Tuning an antibody Fv against bacterial ribosomal protein uL23

The target, large ribosomal subunit protein uL23: MKLSHPYHVIKVPILSEESTIQTESKNKYTFKVDTRANKKQIREAIEQLFKDVTVVSVNTMNYKGKRSGSRGIGRPGRRADWKKAIITLQQGDTIDLI

The starting Fv: VH: QITLKESGPTLVKPTQTLTLTCTFSGFSLSDPGSRVSWIRQPPGKALEWLASISYNDKKYNNPSLKSRLTVTKDTSKNQVVLTMTNMDPVDTATYYCARTDLDVGLFPYFDIWGQGTLVTVSS VL: DIQMTQSPSSLSTSVGDRVTITCRASQDIKLNLAWYQQKPGKAPKLLIYAASMLPSGVASRFSGSGSGTDFTFTISSLQPEDVATYFCQQGSKRPWTFGQGTKLEIK

The two are predicted to dock like this:
């Protein structure tokens, strides 16, 4: 499948304490991305979404979905596998996430 | 269900300070990625963004009104407060508060709006 | 500030017709454009974000396209409930700015 729109590649930012520290100290930005996206597609999506940023590196990590609702009566569901991307920008470039 | 509601005076005199409160439910400004914004619309005119405040207490003001605007939040009460000094008849408008959340996109799109409150500035 | 210019300023057409509204930004905003519907006395409603993305619950007859400086909003088959004013809004650079609107009426 072609991932033509950047929002099909880049899903949501990950805004944890760890990712916030990486942004402030190392100019790294963390996103949940489509599991089918490769590093080239992720770089291109970021550069299409944000004016005047240059991506220096992309690191990706794949995670298995966990079983949700391990306790109680209801039907437990499986969460989908997901992919994390850590984007390093050229020094001086920033992404203003909300 | 997410809702926002604006409250405050509907009539102010020129030179007075306007204070508006946005009370919301169904989300928290402690939720990462959440932002509340103030936007106004003079009768029959385009919308104008005024100010925003984010979950991490970052604040943004429209430069054309920068010295007149203060935005604050009280996360425990689910409230955001806009203060606007030195009101003038040209500031007569409907004032909205609106939410941005990352579920909609990575940029400031206003996905849920309050009903708005008309503020008239007149002697 | 990035100025947003809409065309036409008003439009009158028939139920079932295809409606097209354009929005031009004074500088490159990439894909950072939203479209809103506003009925008299009501708050705006988000119809399109990121130039072409449809929020959940928005009717599929609404669509958007474009990038850079030129953007198009389309209603594939006009319905009576679509009578409203439509605005574009850029989210690329603060201050966030809105178009002046296009008033849509039915003949």

The site on uL23 centres on a hydrophobic patch formed by Y7, I10, P13, F31, L49 and F50, which the heavy chain's CDR-H3 covers. Around it lie H5, P6, H8 and K51, met by the light chain, along with L15 and the C-terminal stretch from D96 to I98.

Binder residues carry the prefix HC or LC for heavy or light chain, and unprefixed residues are the target's. Numbering runs sequentially along each chain. All structures and outcomes here come from computation, with nothing measured at the bench. Each design is built on, and compared with, the best one so far, called the parent.

1. HC P32Y replaces a CDR-H1 proline that rests against L15. Given this replacement, the binder is predicted to bind the target worse. No reliable pose emerges, so the tyrosine's contacts are unknown. The loop may need proline's rigidity or small size.

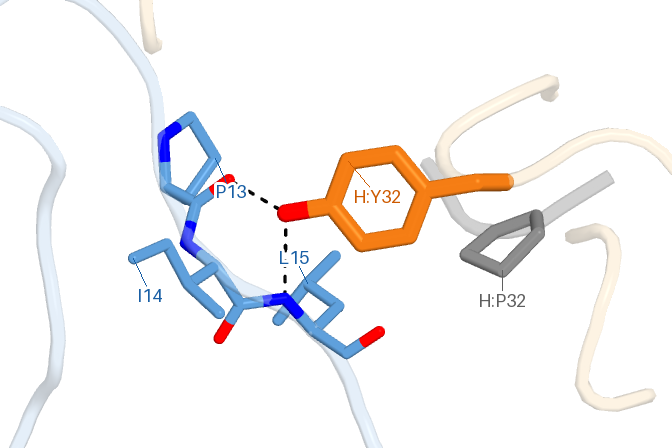
HC P32Y near P13, I14 and L15, with the old side chain gray, the new one orange and target residues blue. Here and below, any dashes link polar atoms that lie close in one sampled model; only those that persist from model to model count as bonds in the text.

2. HC Y55S + HC L106K changes a CDR-H2 tyrosine lying on L15 and the CDR-H3 leucine nestled among Y7, I10, P13, F31 and F50. The pair gives a predicted affinity that is compromised. The complex cannot be modelled with confidence. Burying a lysine's charge in the hydrophobic patch is a plausible cost, though losing the tyrosine may also matter.

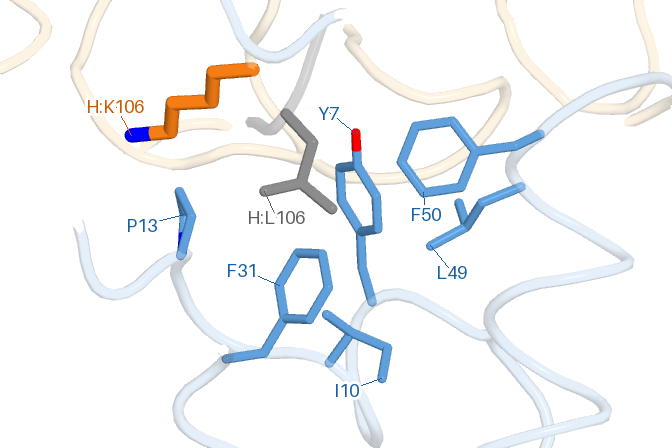
HC L106K laid onto the parent's pose, among Y7, I10, P13, F31, L49 and F50.

3. HC R35A + HC F107R removes a CDR-H1 arginine that hydrogen-bonds to the I98 backbone and a CDR-H3 phenylalanine touching Y7, L49 and F50. Computed affinity turns out higher, and this becomes the parent. HC R107 lies against F50 and bonds to the D96 backbone, while HC A35 still touches I98. LC R94 gains a bond to the I98 backbone and LC W96 settles against that residue, although LC K30 loses its bond to the E47 backbone. Arginine probably suits the patch's edge with its aliphatic stem and polar tip, and alanine may make room for the target's tail.

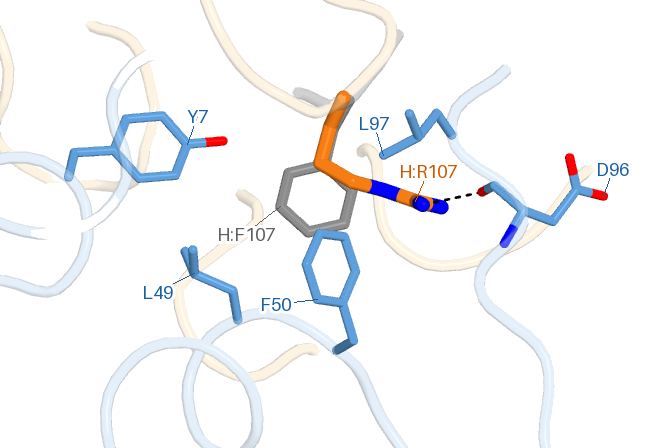
HC F107R with Y7, L49, F50, D96 and L97.

4. HC L102A + HC D103R alters CDR-H3, where the leucine contacts P13, L97 and I98 and the aspartate contacts V12. With both in place, the binder is predicted to match the parent, which stays. The alanine keeps only L97, the arginine grazes V12 and P13, and HC Y55 leaves L15. These thinner contacts do not explain the even result.

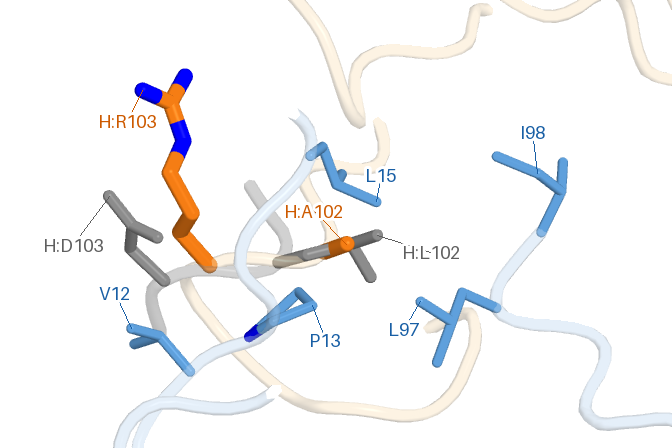
HC L102A + HC D103R beside V12, P13, L15, L97 and I98.

5. HC V104I + LC K93D changes residues in CDR-H3 and CDR-L3 that have no lasting contact with the target. Given these, the binder is predicted to bind better, and both are carried forward. LC D93 forms a salt bridge with K51, while HC I104 still has no stable partner. HC Y60 reaches I98, and the HC L106 backbone loses its hydrogen bond to Y7. Swapping a like charge for an opposite one near K51 is the natural explanation, but the isoleucine could contribute indirectly.

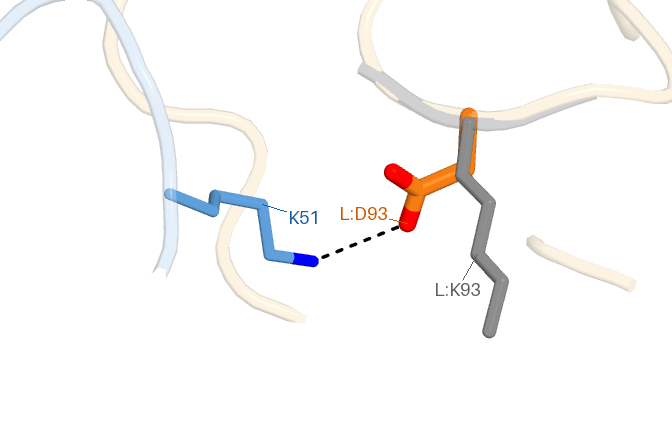
LC K93D and target K51.

6. HC P32Y returns on the new parent, where the proline again sits against L15. Introduced here, it lowers the modelled affinity. The tyrosine covers L15, S16 and E17 and hydrogen-bonds to the E17 backbone. Those added contacts bring no net benefit, perhaps because proline holds CDR-H1 in a useful shape.

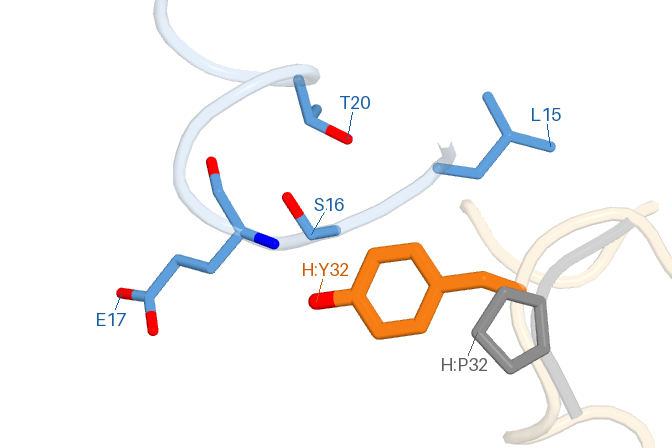
HC P32Y alongside L15, S16, E17 and T20.

7. HC P108I + LC S52T replaces a CDR-H3 proline that brushes L97 and a CDR-L2 serine that brushes H5. Predicted affinity comes out lower. The isoleucine contacts I98 and the threonine hydrogen-bonds to H5, but LC W96 loses I98. A branched residue may reshape CDR-H3 or compete with that tryptophan for the tail.

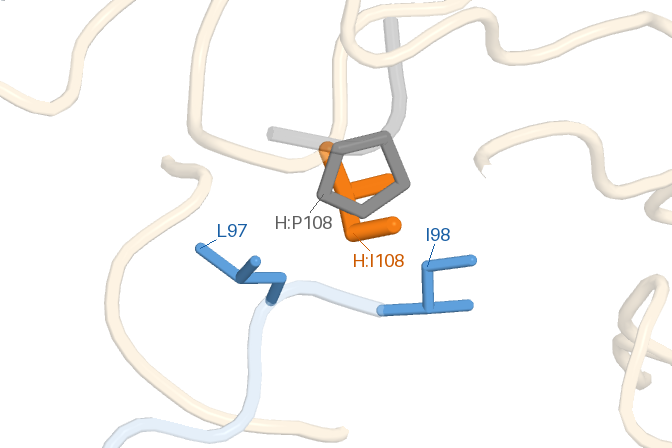
HC P108I next to L97 and I98.

8. HC P108M + LC S52N revisits the same faint contacts with L97 and H5. With this pair in place, the binder is expected to underperform the parent. Methionine only skims I98, asparagine bonds to H5, and LC Q27 loses its hydrogen bond to K51. Losing the proline could explain both this design and the previous one, though neither separates it from the serine replacement.

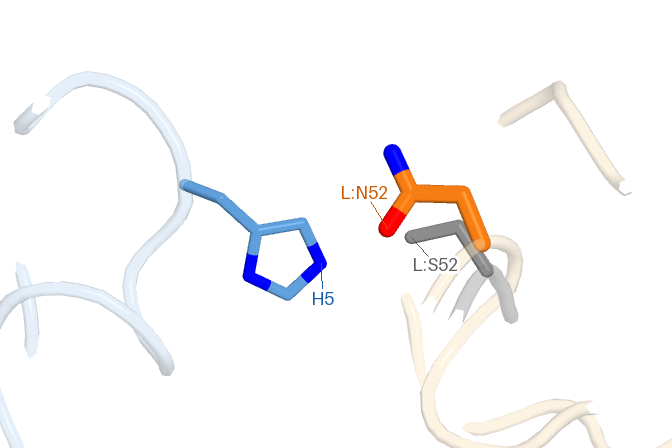
LC S52N and target H5.

9. LC K30N + LC D93R changes a CDR-L1 lysine lying along Q48 and K51, plus the aspartate paired with K51. Given these two, the binder is predicted to bind worse. Asparagine bonds to the Q48 backbone, arginine forms a salt bridge with D52, and LC D28 pairs with K51 as LC Q27 lets go. The new pairings apparently do not make up for the old ones, consistent with a preference for an acid at LC 93.

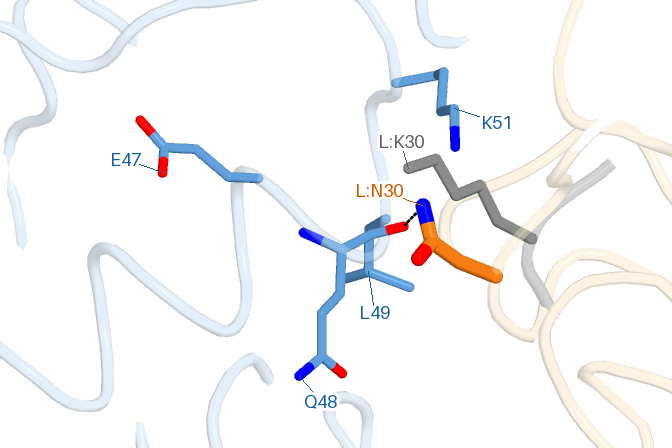
LC K30N near E47, Q48, L49 and K51.

10. HC G105M + HC L106W enlarges a glycine that just reaches Y7 and the leucine seated on I10, V12, P13, F31 and F50. Together they give a computed affinity that is severely compromised. Tryptophan touches the same residues plus Y7, the methionine backbone bonds to Y7, and HC D103 loses V12. The contacts alone hardly account for such a drop. The indole may be too bulky, or the loop may need glycine's flexibility.

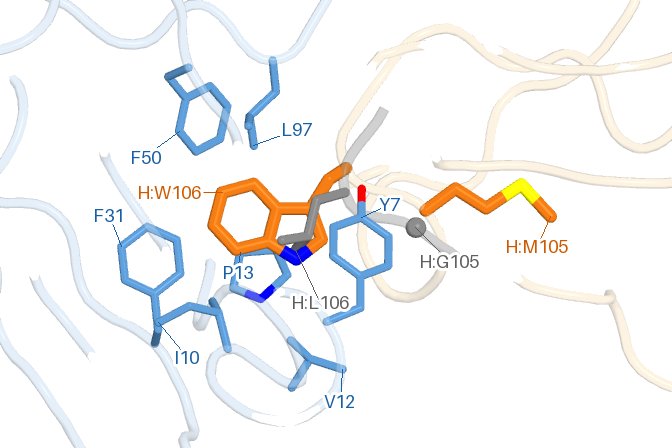
HC G105M + HC L106W among Y7, I10, V12, P13, F31 and F50.

11. LC K30W replaces only the lysine lying along Q48 and K51. Modelled affinity turns out lower. Tryptophan keeps both neighbours, but LC Q27 loses K51, LC W96 loses I98 and HC D103 loses V12. The rigid ring may shift how the whole Fv sits, where a slender lysine can adapt.

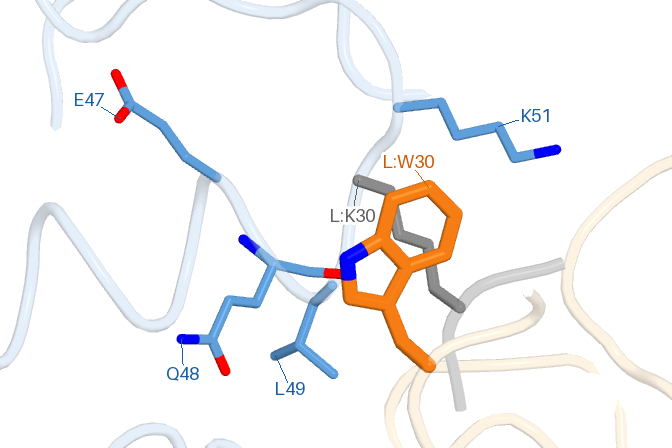
LC K30W beside E47, Q48, L49 and K51.

12. LC A50Y + LC R94Y changes a CDR-L2 alanine with no consistent contact in the parent, and the CDR-L3 arginine that pairs with D96 and bonds to the I98 backbone. With both tyrosines in place, the binder is predicted to fall far below the parent. LC Y50 engages H5, Y7 and L49, but LC Y94 finds no stable partner, and LC Q27 and LC D28 lose their bonds to K51. Releasing the tail is a likely cost, possibly compounded by crowding at LC 50.

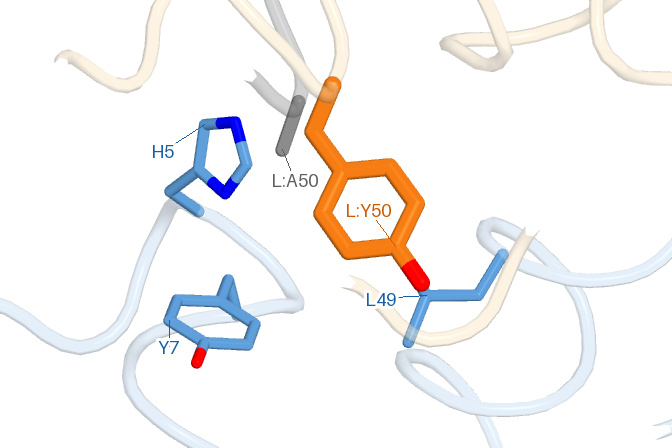
LC A50Y with H5, Y7 and L49.

13. LC S92E replaces a CDR-L3 serine at the fringe of K51. Given this glutamate, the binder is expected to bind worse. It forms no salt bridge and scarcely reaches K51, while LC Q27 and LC D28 lose their hydrogen bonds to that lysine. An acid here seems to disturb the existing arrangement, so placement matters as well as charge.

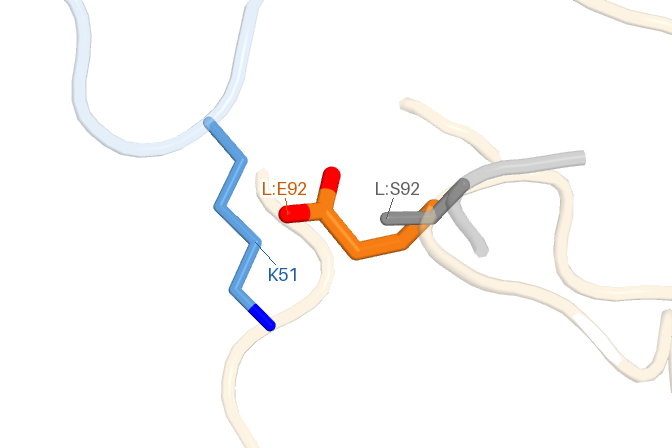
LC S92E and target K51.

14. HC R107F reverts the arginine that lies on F50 and bonds to the D96 backbone. The reversion gives a reduced predicted affinity. Phenylalanine contacts Y7 and L49 instead, HC Y60 loses I98 and HC D103 loses V12, despite some gains elsewhere. This single replacement shows that the predictions favor arginine in this parent, probably because it links the hydrophobic patch to the tail.

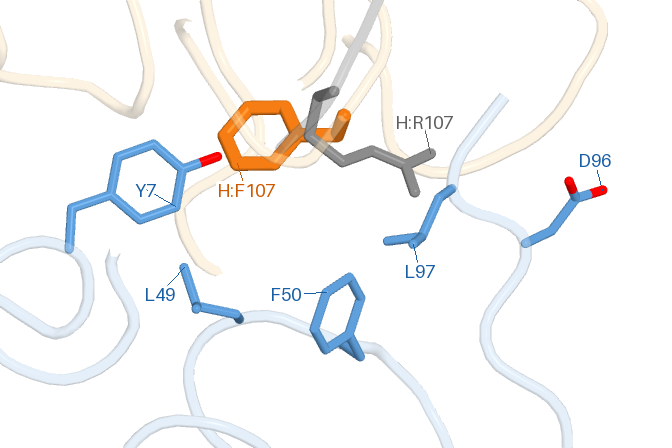
HC R107F among Y7, L49, F50, D96 and L97.

15. HC Y109E replaces a CDR-H3 tyrosine that makes no persistent target contact. Computed affinity turns out essentially unchanged, and the parent is kept. The glutamate grazes Y7, the HC L106 backbone regains its bond to Y7, and I98 trades LC W96 for HC S54. The position looks peripheral enough to tolerate a charge.

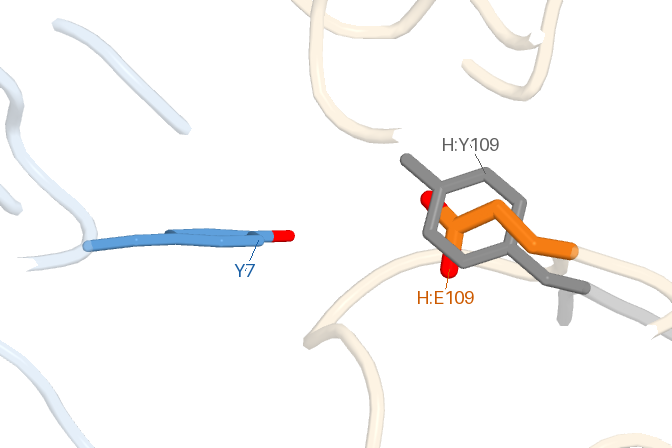
HC Y109E near Y7.

16. HC T100I changes a threonine at the base of CDR-H3 that has no regular contact with the target. With isoleucine in place, the binder is predicted to outbind the parent, and it takes over that role. HC I100 also stays off the target, but HC P108 now rests on I98, while LC R94 loses its salt bridge to D96. The benefit is presumably indirect, perhaps through internal packing that positions the loop.

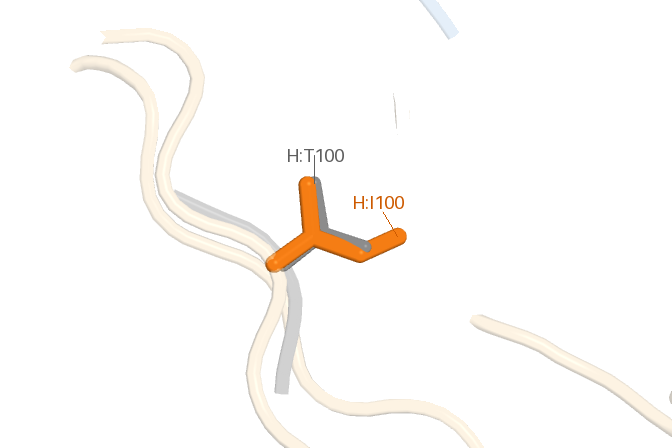
HC T100I, with no target residue close enough to draw.

17. HC P32I + LC Q27Y replaces a proline now only skimming L15 and a CDR-L1 glutamine only skimming K51. Given both, the binder is expected to bind far worse. Isoleucine sits against L15, and tyrosine remains marginal at K51. LC R94 regains D96, but HC P108 loses I98 and LC D28 loses its backbone bond to K51. This fits the earlier preference for proline at HC 32, though the tyrosine's share is unknown.

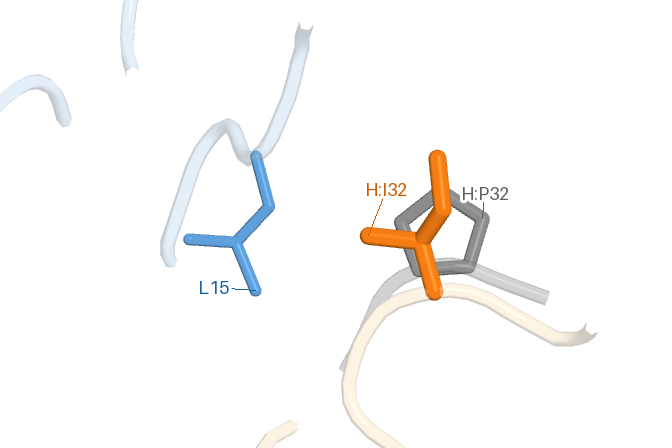
HC P32I and target L15.

The best overall is design 16, carrying HC R35A + HC T100I + HC V104I + HC F107R + LC K93D: VH: QITLKESGPTLVKPTQTLTLTCTFSGFSLSDPGSAVSWIRQPPGKALEWLASISYNDKKYNNPSLKSRLTVTKDTSKNQVVLTMTNMDPVDTATYYCARIDLDIGLRPYFDIWGQGTLVTVSS VL: DIQMTQSPSSLSTSVGDRVTITCRASQDIKLNLAWYQQKPGKAPKLLIYAASMLPSGVASRFSGSGSGTDFTFTISSLQPEDVATYFCQQGSDRPWTFGQGTKLEIK

It is predicted to bind far better than the starting Fv, with moderate confidence in the modelled interface.

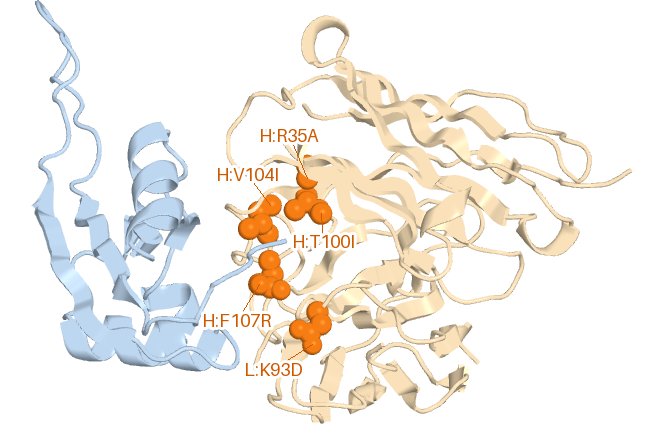
The whole final complex, with the target pale blue, the binder pale orange and side chains that differ from the start as orange spheres.

The predictions favor a binder that covers the hydrophobic patch while holding the C-terminal tail. That means a medium aliphatic side chain, leucine, at HC 106, and arginine at HC 107 to span F50 and the D96 backbone. Around I98, they favor nonpolar surfaces from HC Y60, HC P108 and LC W96, with LC R94 bonding to its backbone and isoleucine at HC 100 behind the loop. HC L102 touches the tail too, but appears replaceable. At the rim, K51 seems best served by aspartate at LC 93, the LC D28 backbone and a flexible lysine at LC 30, while CDR-L2 meets H5 with small residues at LC 50 and LC 52.

They disfavor replacing the prolines at HC 32 and HC 108, putting charge or bulk at HC 106, placing aromatics at LC 30, LC 50 or LC 94, and adding an acid at LC 92, though several of these lessons rest on paired replacements. Extra contacts at the edited residue are a poor guide on their own, so check what each replacement does to the hold on K51 and I98.